# Editing an antibody Fv against a bacterial GIY-YIG domain protein

The surface this antibody covers spans strands, a helix face and neighboring loops of a bacterial GIY-YIG domain-containing protein. The structures are computed, and so is every verdict on whether an edit helps, harms or spares binding; nothing is measured.

Target: MYTVYILQNQTTQRHYIGHTKDLKHRLNRHNTGRNVSTKSSGKWAVVYRETFSDKKNAWTRETQIKKYKGGEAFKKLLQ

Starting Fv: VH: QVQLVQSGAEVKKPGASVKVSCKASGYDFTVYYLHWVRQAPGQRLEWMGDISPLLGDAGYNQKFKGRVTITRDTSASTAYMELSSLRSEDTAVYYCARLVDSYRLSWGQGTLVTVSS VL: DIVMTQSPLSLPVTPGEPASISCRSRQSREYRKYLKLLAWYLQKPGQSPQLLIYKVSNRASGVPDRFSGSGSGTDFTLKISRVEAEDVGVYYCFQNAGGRLTFGGGTKLEIK

Numbering runs sequentially along each chain. Binder residues are marked VH or VL, and unmarked residues belong to the target. Each round edits the best design so far, called the template.

At the outset, VH CDR-H1 lies along the strand from Trp44 to Arg49, and CDR-H2 meets the helix at Leu23, Lys24 and Leu27. CDR-H3 and VL share the stretch from Gln8 to Gln13.

## VH L99I/VL G98E

Q: Does the VH L99I/VL G98E variant lose affinity for the target?

A: Yes, predicted affinity falls, and the template stays. VH Leu99 in CDR-H3 grazes Gln10, while VL Gly98 in CDR-L3 brushes Thr11 and Lys43. The variant cannot be placed reliably. Either isoleucine's branching or glutamate's bulk and charge could be responsible.

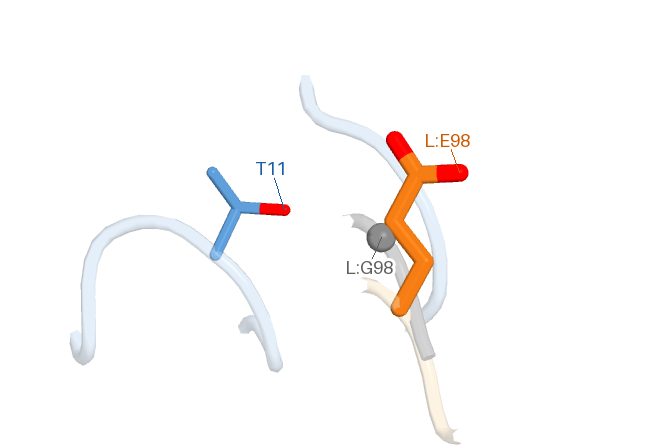
VL G98E near Thr11, with the old side chain gray, the new one orange and target residues blue. In every panel, a dashed line is a polar contact in that particular model; the text counts only contacts that most of the models share.

## VL N96I

Q: How should VL N96I rank against the template?

A: About level in predicted binding, so it is not adopted. In CDR-L3, isoleucine packs against Gln10, which asparagine only skims. Elsewhere VL gains packing on Thr11 and Thr12, but hydrogen bonds to Trp44 and Gln13 disappear, perhaps cancelling the benefit.

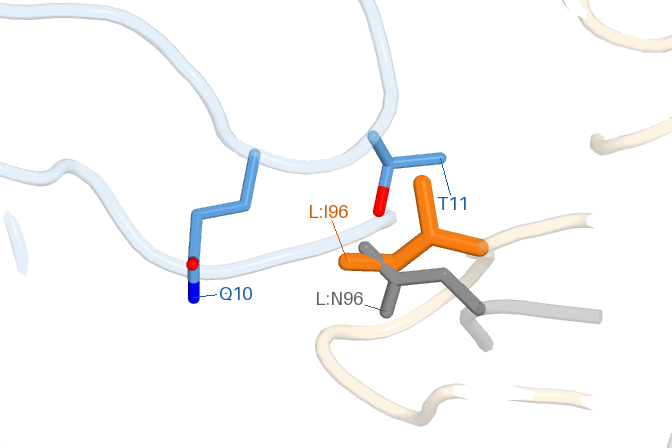
VL N96I beside Gln10 and Thr11.

## VH V31F

Q: With VH V31F, is binding tightened or loosened?

A: Tightened, by the look of the model, and the edit joins the template. Valine in CDR-H1 covers Val46 and Val47; phenylalanine extends that cover to Tyr48 and Arg49. A flat, nonpolar ring probably suits this strand by burying more of it, though contacts also shift elsewhere.

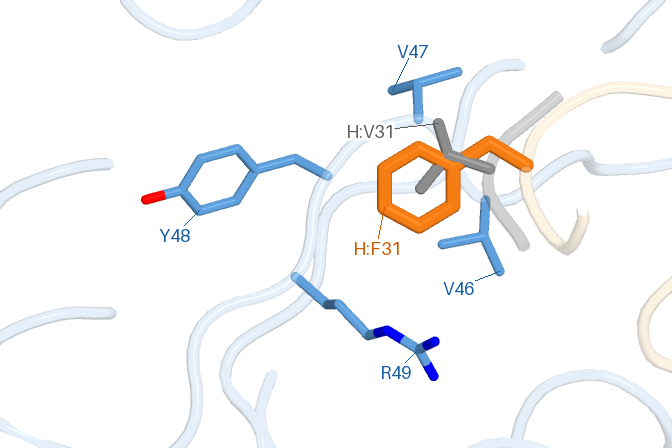
VH V31F with Val46, Val47, Tyr48 and Arg49.

## VH S52N

Q: What happens to binding if we go with VH S52N?

A: It is predicted to improve, and we keep the edit. Serine in CDR-H2 hardly reaches Leu27, whereas asparagine hydrogen-bonds to the Trp44 backbone. The longer amide seems to reach a polar partner that serine misses, outweighing a lost bond between VH Ser102 and Gln10.

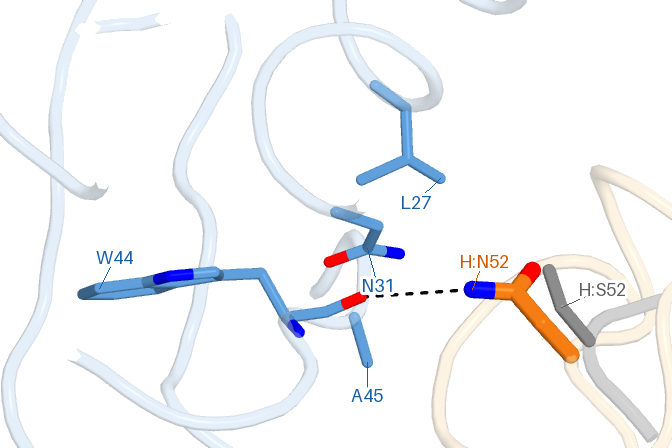
VH S52N with Leu27, Asn31, Trp44 and Ala45.

## VH Y33G

Q: Is VH Y33G likely to strengthen binding?

A: No, it probably weakens it greatly, and we discard it. This CDR-H1 tyrosine rests against Gln10, Lys43 and Ala45 and hydrogen-bonds to Asn31, linking loop, strand and helix. Glycine has no side chain to do that work, and no dependable pose emerges.

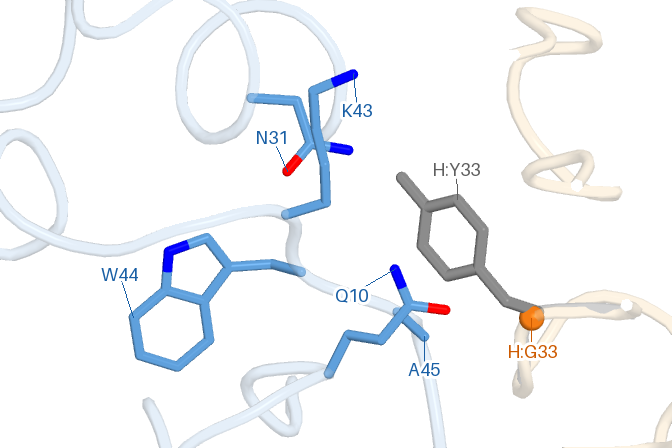
VH Y33G laid onto the earlier pose, with Gln10, Asn31, Lys43, Trp44 and Ala45.

## VH F31W

Q: Does VH F31W cost affinity?

A: Yes, the predicted loss is large, so phenylalanine stays. Tryptophan covers the same stretch, Val46 through Arg49, and the contacts do not explain the drop. The larger ring may simply fit less comfortably.

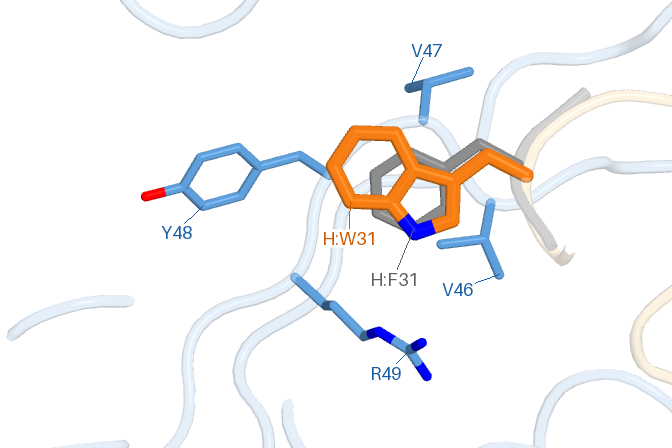
VH F31W with Val46, Val47, Tyr48 and Arg49.

## VH Y32D

Q: Where should VH Y32D stand against the template?

A: Far below it in predicted binding, and it is dropped. This CDR-H1 tyrosine pairs backbone to backbone with Val46 and leans on Val47. Aspartate yields no trustworthy pose. It could in principle keep the backbone bond, so the likely trouble is a charge replacing a ring beside nonpolar valine.

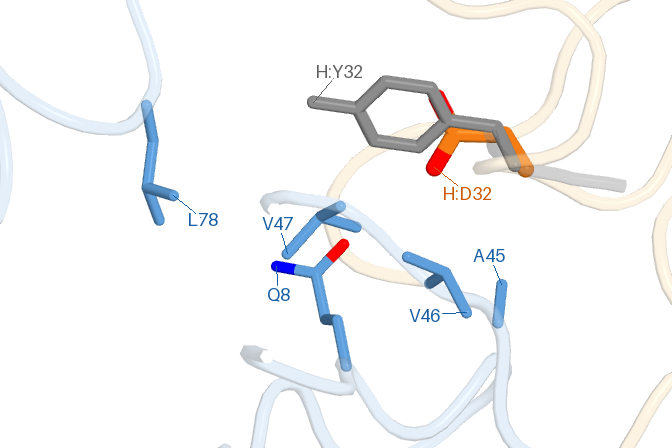
VH Y32D laid onto the earlier pose, with Gln8, Ala45, Val46, Val47 and Leu78.

## VH F31Q

Q: Does VH F31Q tighten or loosen binding?

A: The model has it much looser, and the template holds. Phenylalanine's packing from Val46 to Arg49 gives way to an uncertain placement. With valine, tryptophan and glutamine all trailing, this position seems to need both nonpolar character and a particular size.

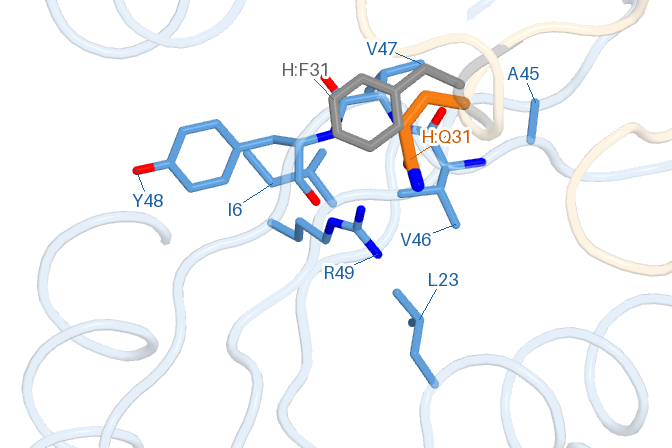
VH F31Q laid onto the earlier pose, with Ile6, Leu23 and Ala45 through Arg49.

## VH Y103H

Q: What does VH Y103H do to binding?

A: Little, by prediction, so tyrosine remains. The smaller histidine in CDR-H3 gives up most of the packing on Gln13, while neighboring VH Ser102 gains a hydrogen bond to it. One may offset the other.

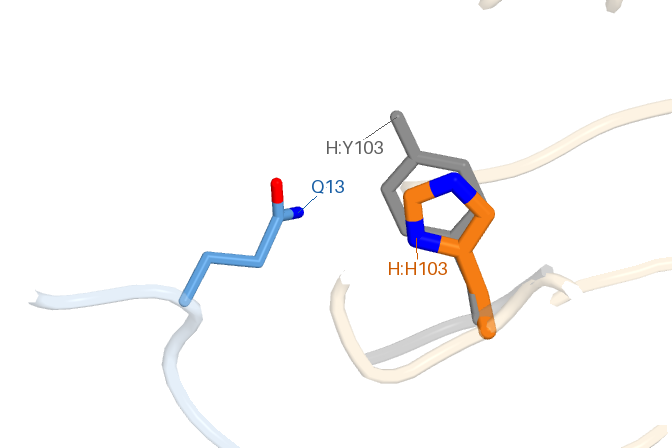
VH Y103H beside Gln13.

## VH D101L

Q: Should we expect VH D101L to strengthen binding?

A: Yes, a gain is predicted, and the template takes it. Aspartate in CDR-H3 hydrogen-bonds to Gln8 and Gln13. Leucine lets go of Gln13 but packs on Gln8 and keeps a backbone bond there, while CDR-H1 picks up the terminal Gln79. Shedding a charge that has no salt-bridge partner may be what helps.

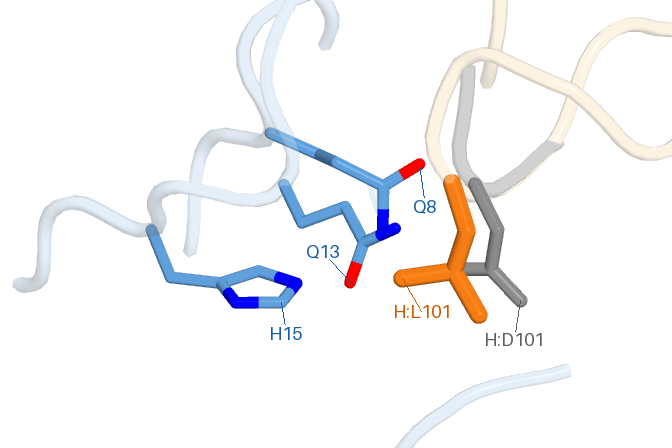
VH D101L with Gln8, Gln13 and His15.

## VH S102K

Q: Does the VH S102K variant lose affinity?

A: Yes, heavily in the prediction, and serine stays. In CDR-H3 it sits against Thr11, whereas the lysine variant finds no convincing pose. A long, charged side chain may be hard to house against this target loop.

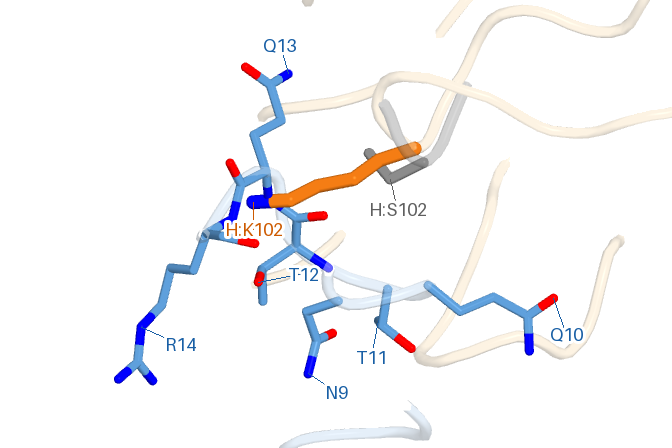
VH S102K laid onto the earlier pose, with Asn9 through Arg14.

## VH T30E

Q: How should VH T30E rank against the template?

A: Below it in predicted binding, so we leave it behind. In CDR-H1, threonine's hydrogen bond to Arg49 becomes a salt bridge, but the loop loses its contacts with Gln79. VH Asp28 pairs with Arg49 in the starting design, so another acid may add little.

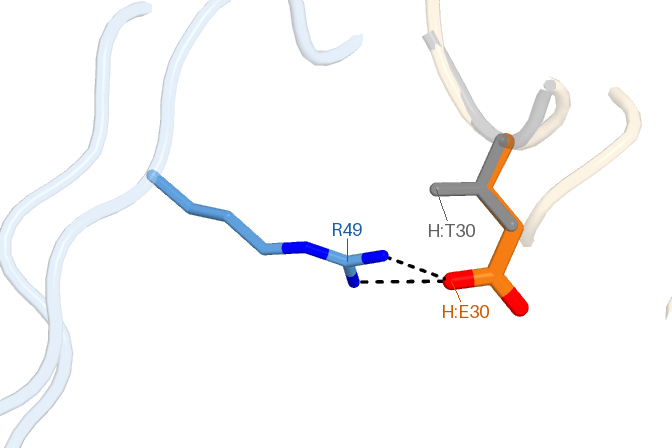
VH T30E beside Arg49.

## VH V100G

Q: With VH V100G, is binding tighter or looser?

A: Tighter, as modelled, and the edit is carried forward. Valine in CDR-H3 scarcely meets Gln8; glycine makes backbone hydrogen bonds to Gln8 and Gln13. Removing the side chain plausibly lets the loop settle closer. VH Leu101 now reaches Leu78, and VH Asp50 regains its salt bridge with Lys43. CDR-H1 loses Gln79 here too, so that loss alone need not be costly.

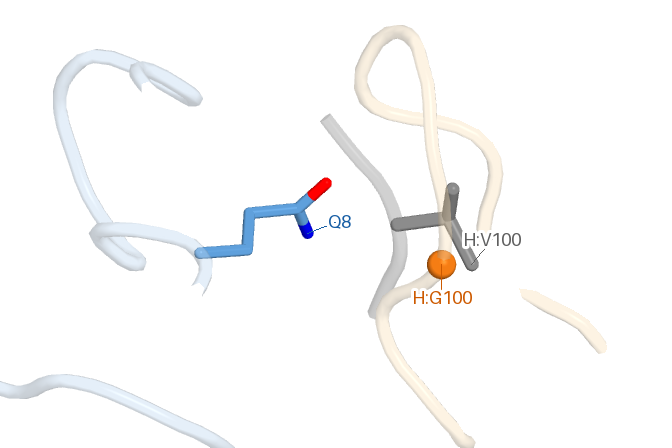
VH V100G beside Gln8.

## VH L101Q/VL N96V

Q: What happens if we go with VH L101Q/VL N96V?

A: Predicted binding improves, and both edits enter the template. VH Gln101 retains leucine's packing on Leu78 and adds hydrogen bonds to Gln8 and His15, a good use of a neutral amide. VL Val96 trades asparagine's hydrogen bonds with Gln10 and Thr11 for packing on them. VH Tyr32 and VH Arg98 also bond to the Gln79 backbone. Because the edits arrive together, neither can take the credit alone.

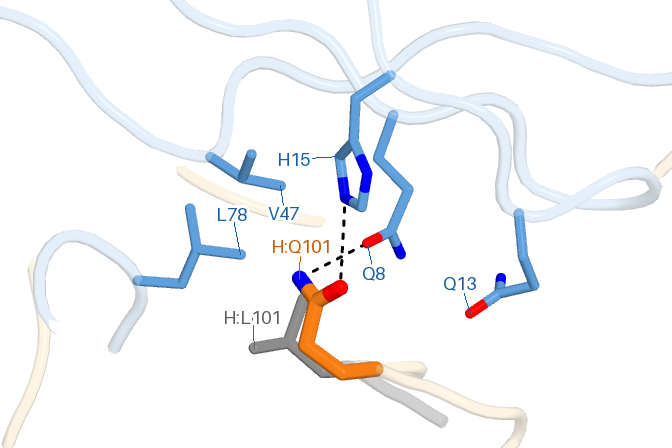
VH L101Q with Gln8, Gln13, His15, Val47 and Leu78.

## VL Y34E

Q: Is VL Y34E likely to strengthen binding?

A: No, it is probably neutral, and we pass it over. Tyrosine in CDR-L1 lies against Thr12; glutamate touches Thr11 and Ser40 as well but forms no salt bridge. Touching more residues need not mean binding better.

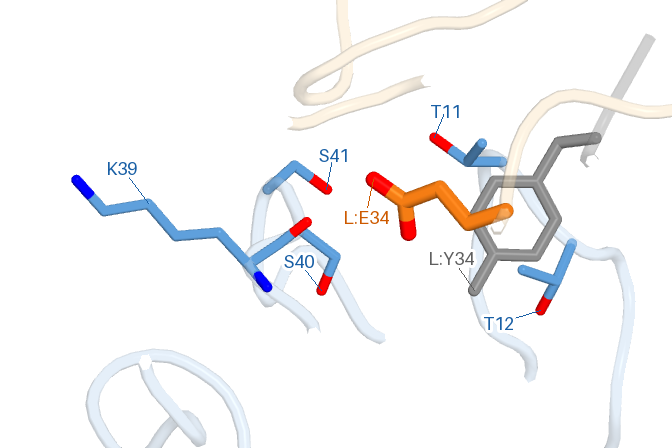
VL Y34E with the old binder laid onto the new pose, showing Thr11, Thr12, Lys39, Ser40 and Ser41.

## VH D50W

Q: Does VH D50W give up affinity?

A: Yes, predicted affinity drops, and aspartate stays. Its salt bridge from CDR-H2 to Lys43 vanishes, and tryptophan finds no lasting partner. VH Asn52's bond to Trp44 and the bonds to the Gln79 backbone go too. New VH Tyr33 contacts with Asn31 and Trp44 apparently cannot compensate.

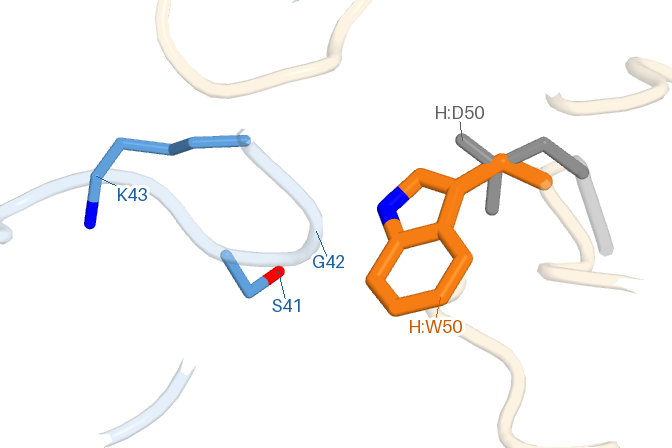
VH D50W with Ser41, Gly42 and Lys43.

## What this target wants from a binder

The best design carries VH V31F/S52N/V100G/D101Q and VL N96V. It is predicted to bind far better than the start, with a confidently modelled interface.

Final Fv: VH: QVQLVQSGAEVKKPGASVKVSCKASGYDFTFYYLHWVRQAPGQRLEWMGDINPLLGDAGYNQKFKGRVTITRDTSASTAYMELSSLRSEDTAVYYCARLGQSYRLSWGQGTLVTVSS VL: DIVMTQSPLSLPVTPGEPASISCRSRQSREYRKYLKLLAWYLQKPGQSPQLLIYKVSNRASGVPDRFSGSGSGTDFTLKISRVEAEDVGVYYCFQVAGGRLTFGGGTKLEIK

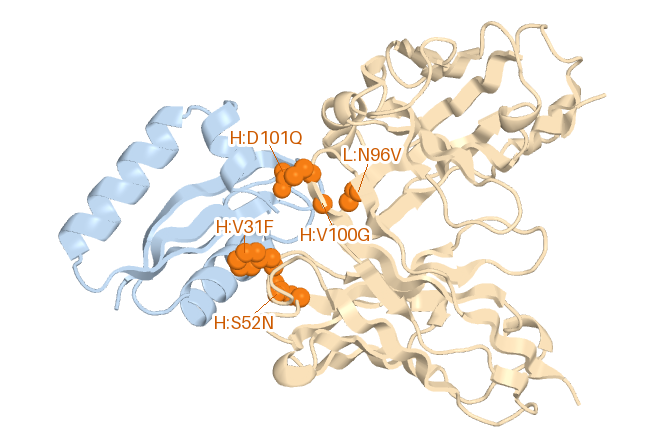
The final complex, with the target pale blue, the binder pale orange and side chains that differ from the start as orange spheres.

The predictions favor an aromatic CDR-H1: VH Phe31 along Val46 to Arg49, VH Tyr32 against Val47, and VH Tyr33 among Gln10, Lys43 and Ala45. In CDR-H2 they favor an acid at VH 50 for Lys43 and an amide at VH 52 for the Trp44 backbone. VH Leu54 and VH Leu55 cover the helix, though neither is varied here.

In CDR-H3 they favor glycine at VH 100, an uncharged residue at VH 101 that reaches Gln8 and Leu78, and serine over lysine at VH 102. VH 103 and VL 34 look more forgiving.

They argue against stripping the rings from CDR-H1, against tryptophan at VH 31 or VH 50, and against adding charge at VH 30, VH 32 or VH 102, even where a salt bridge is on offer.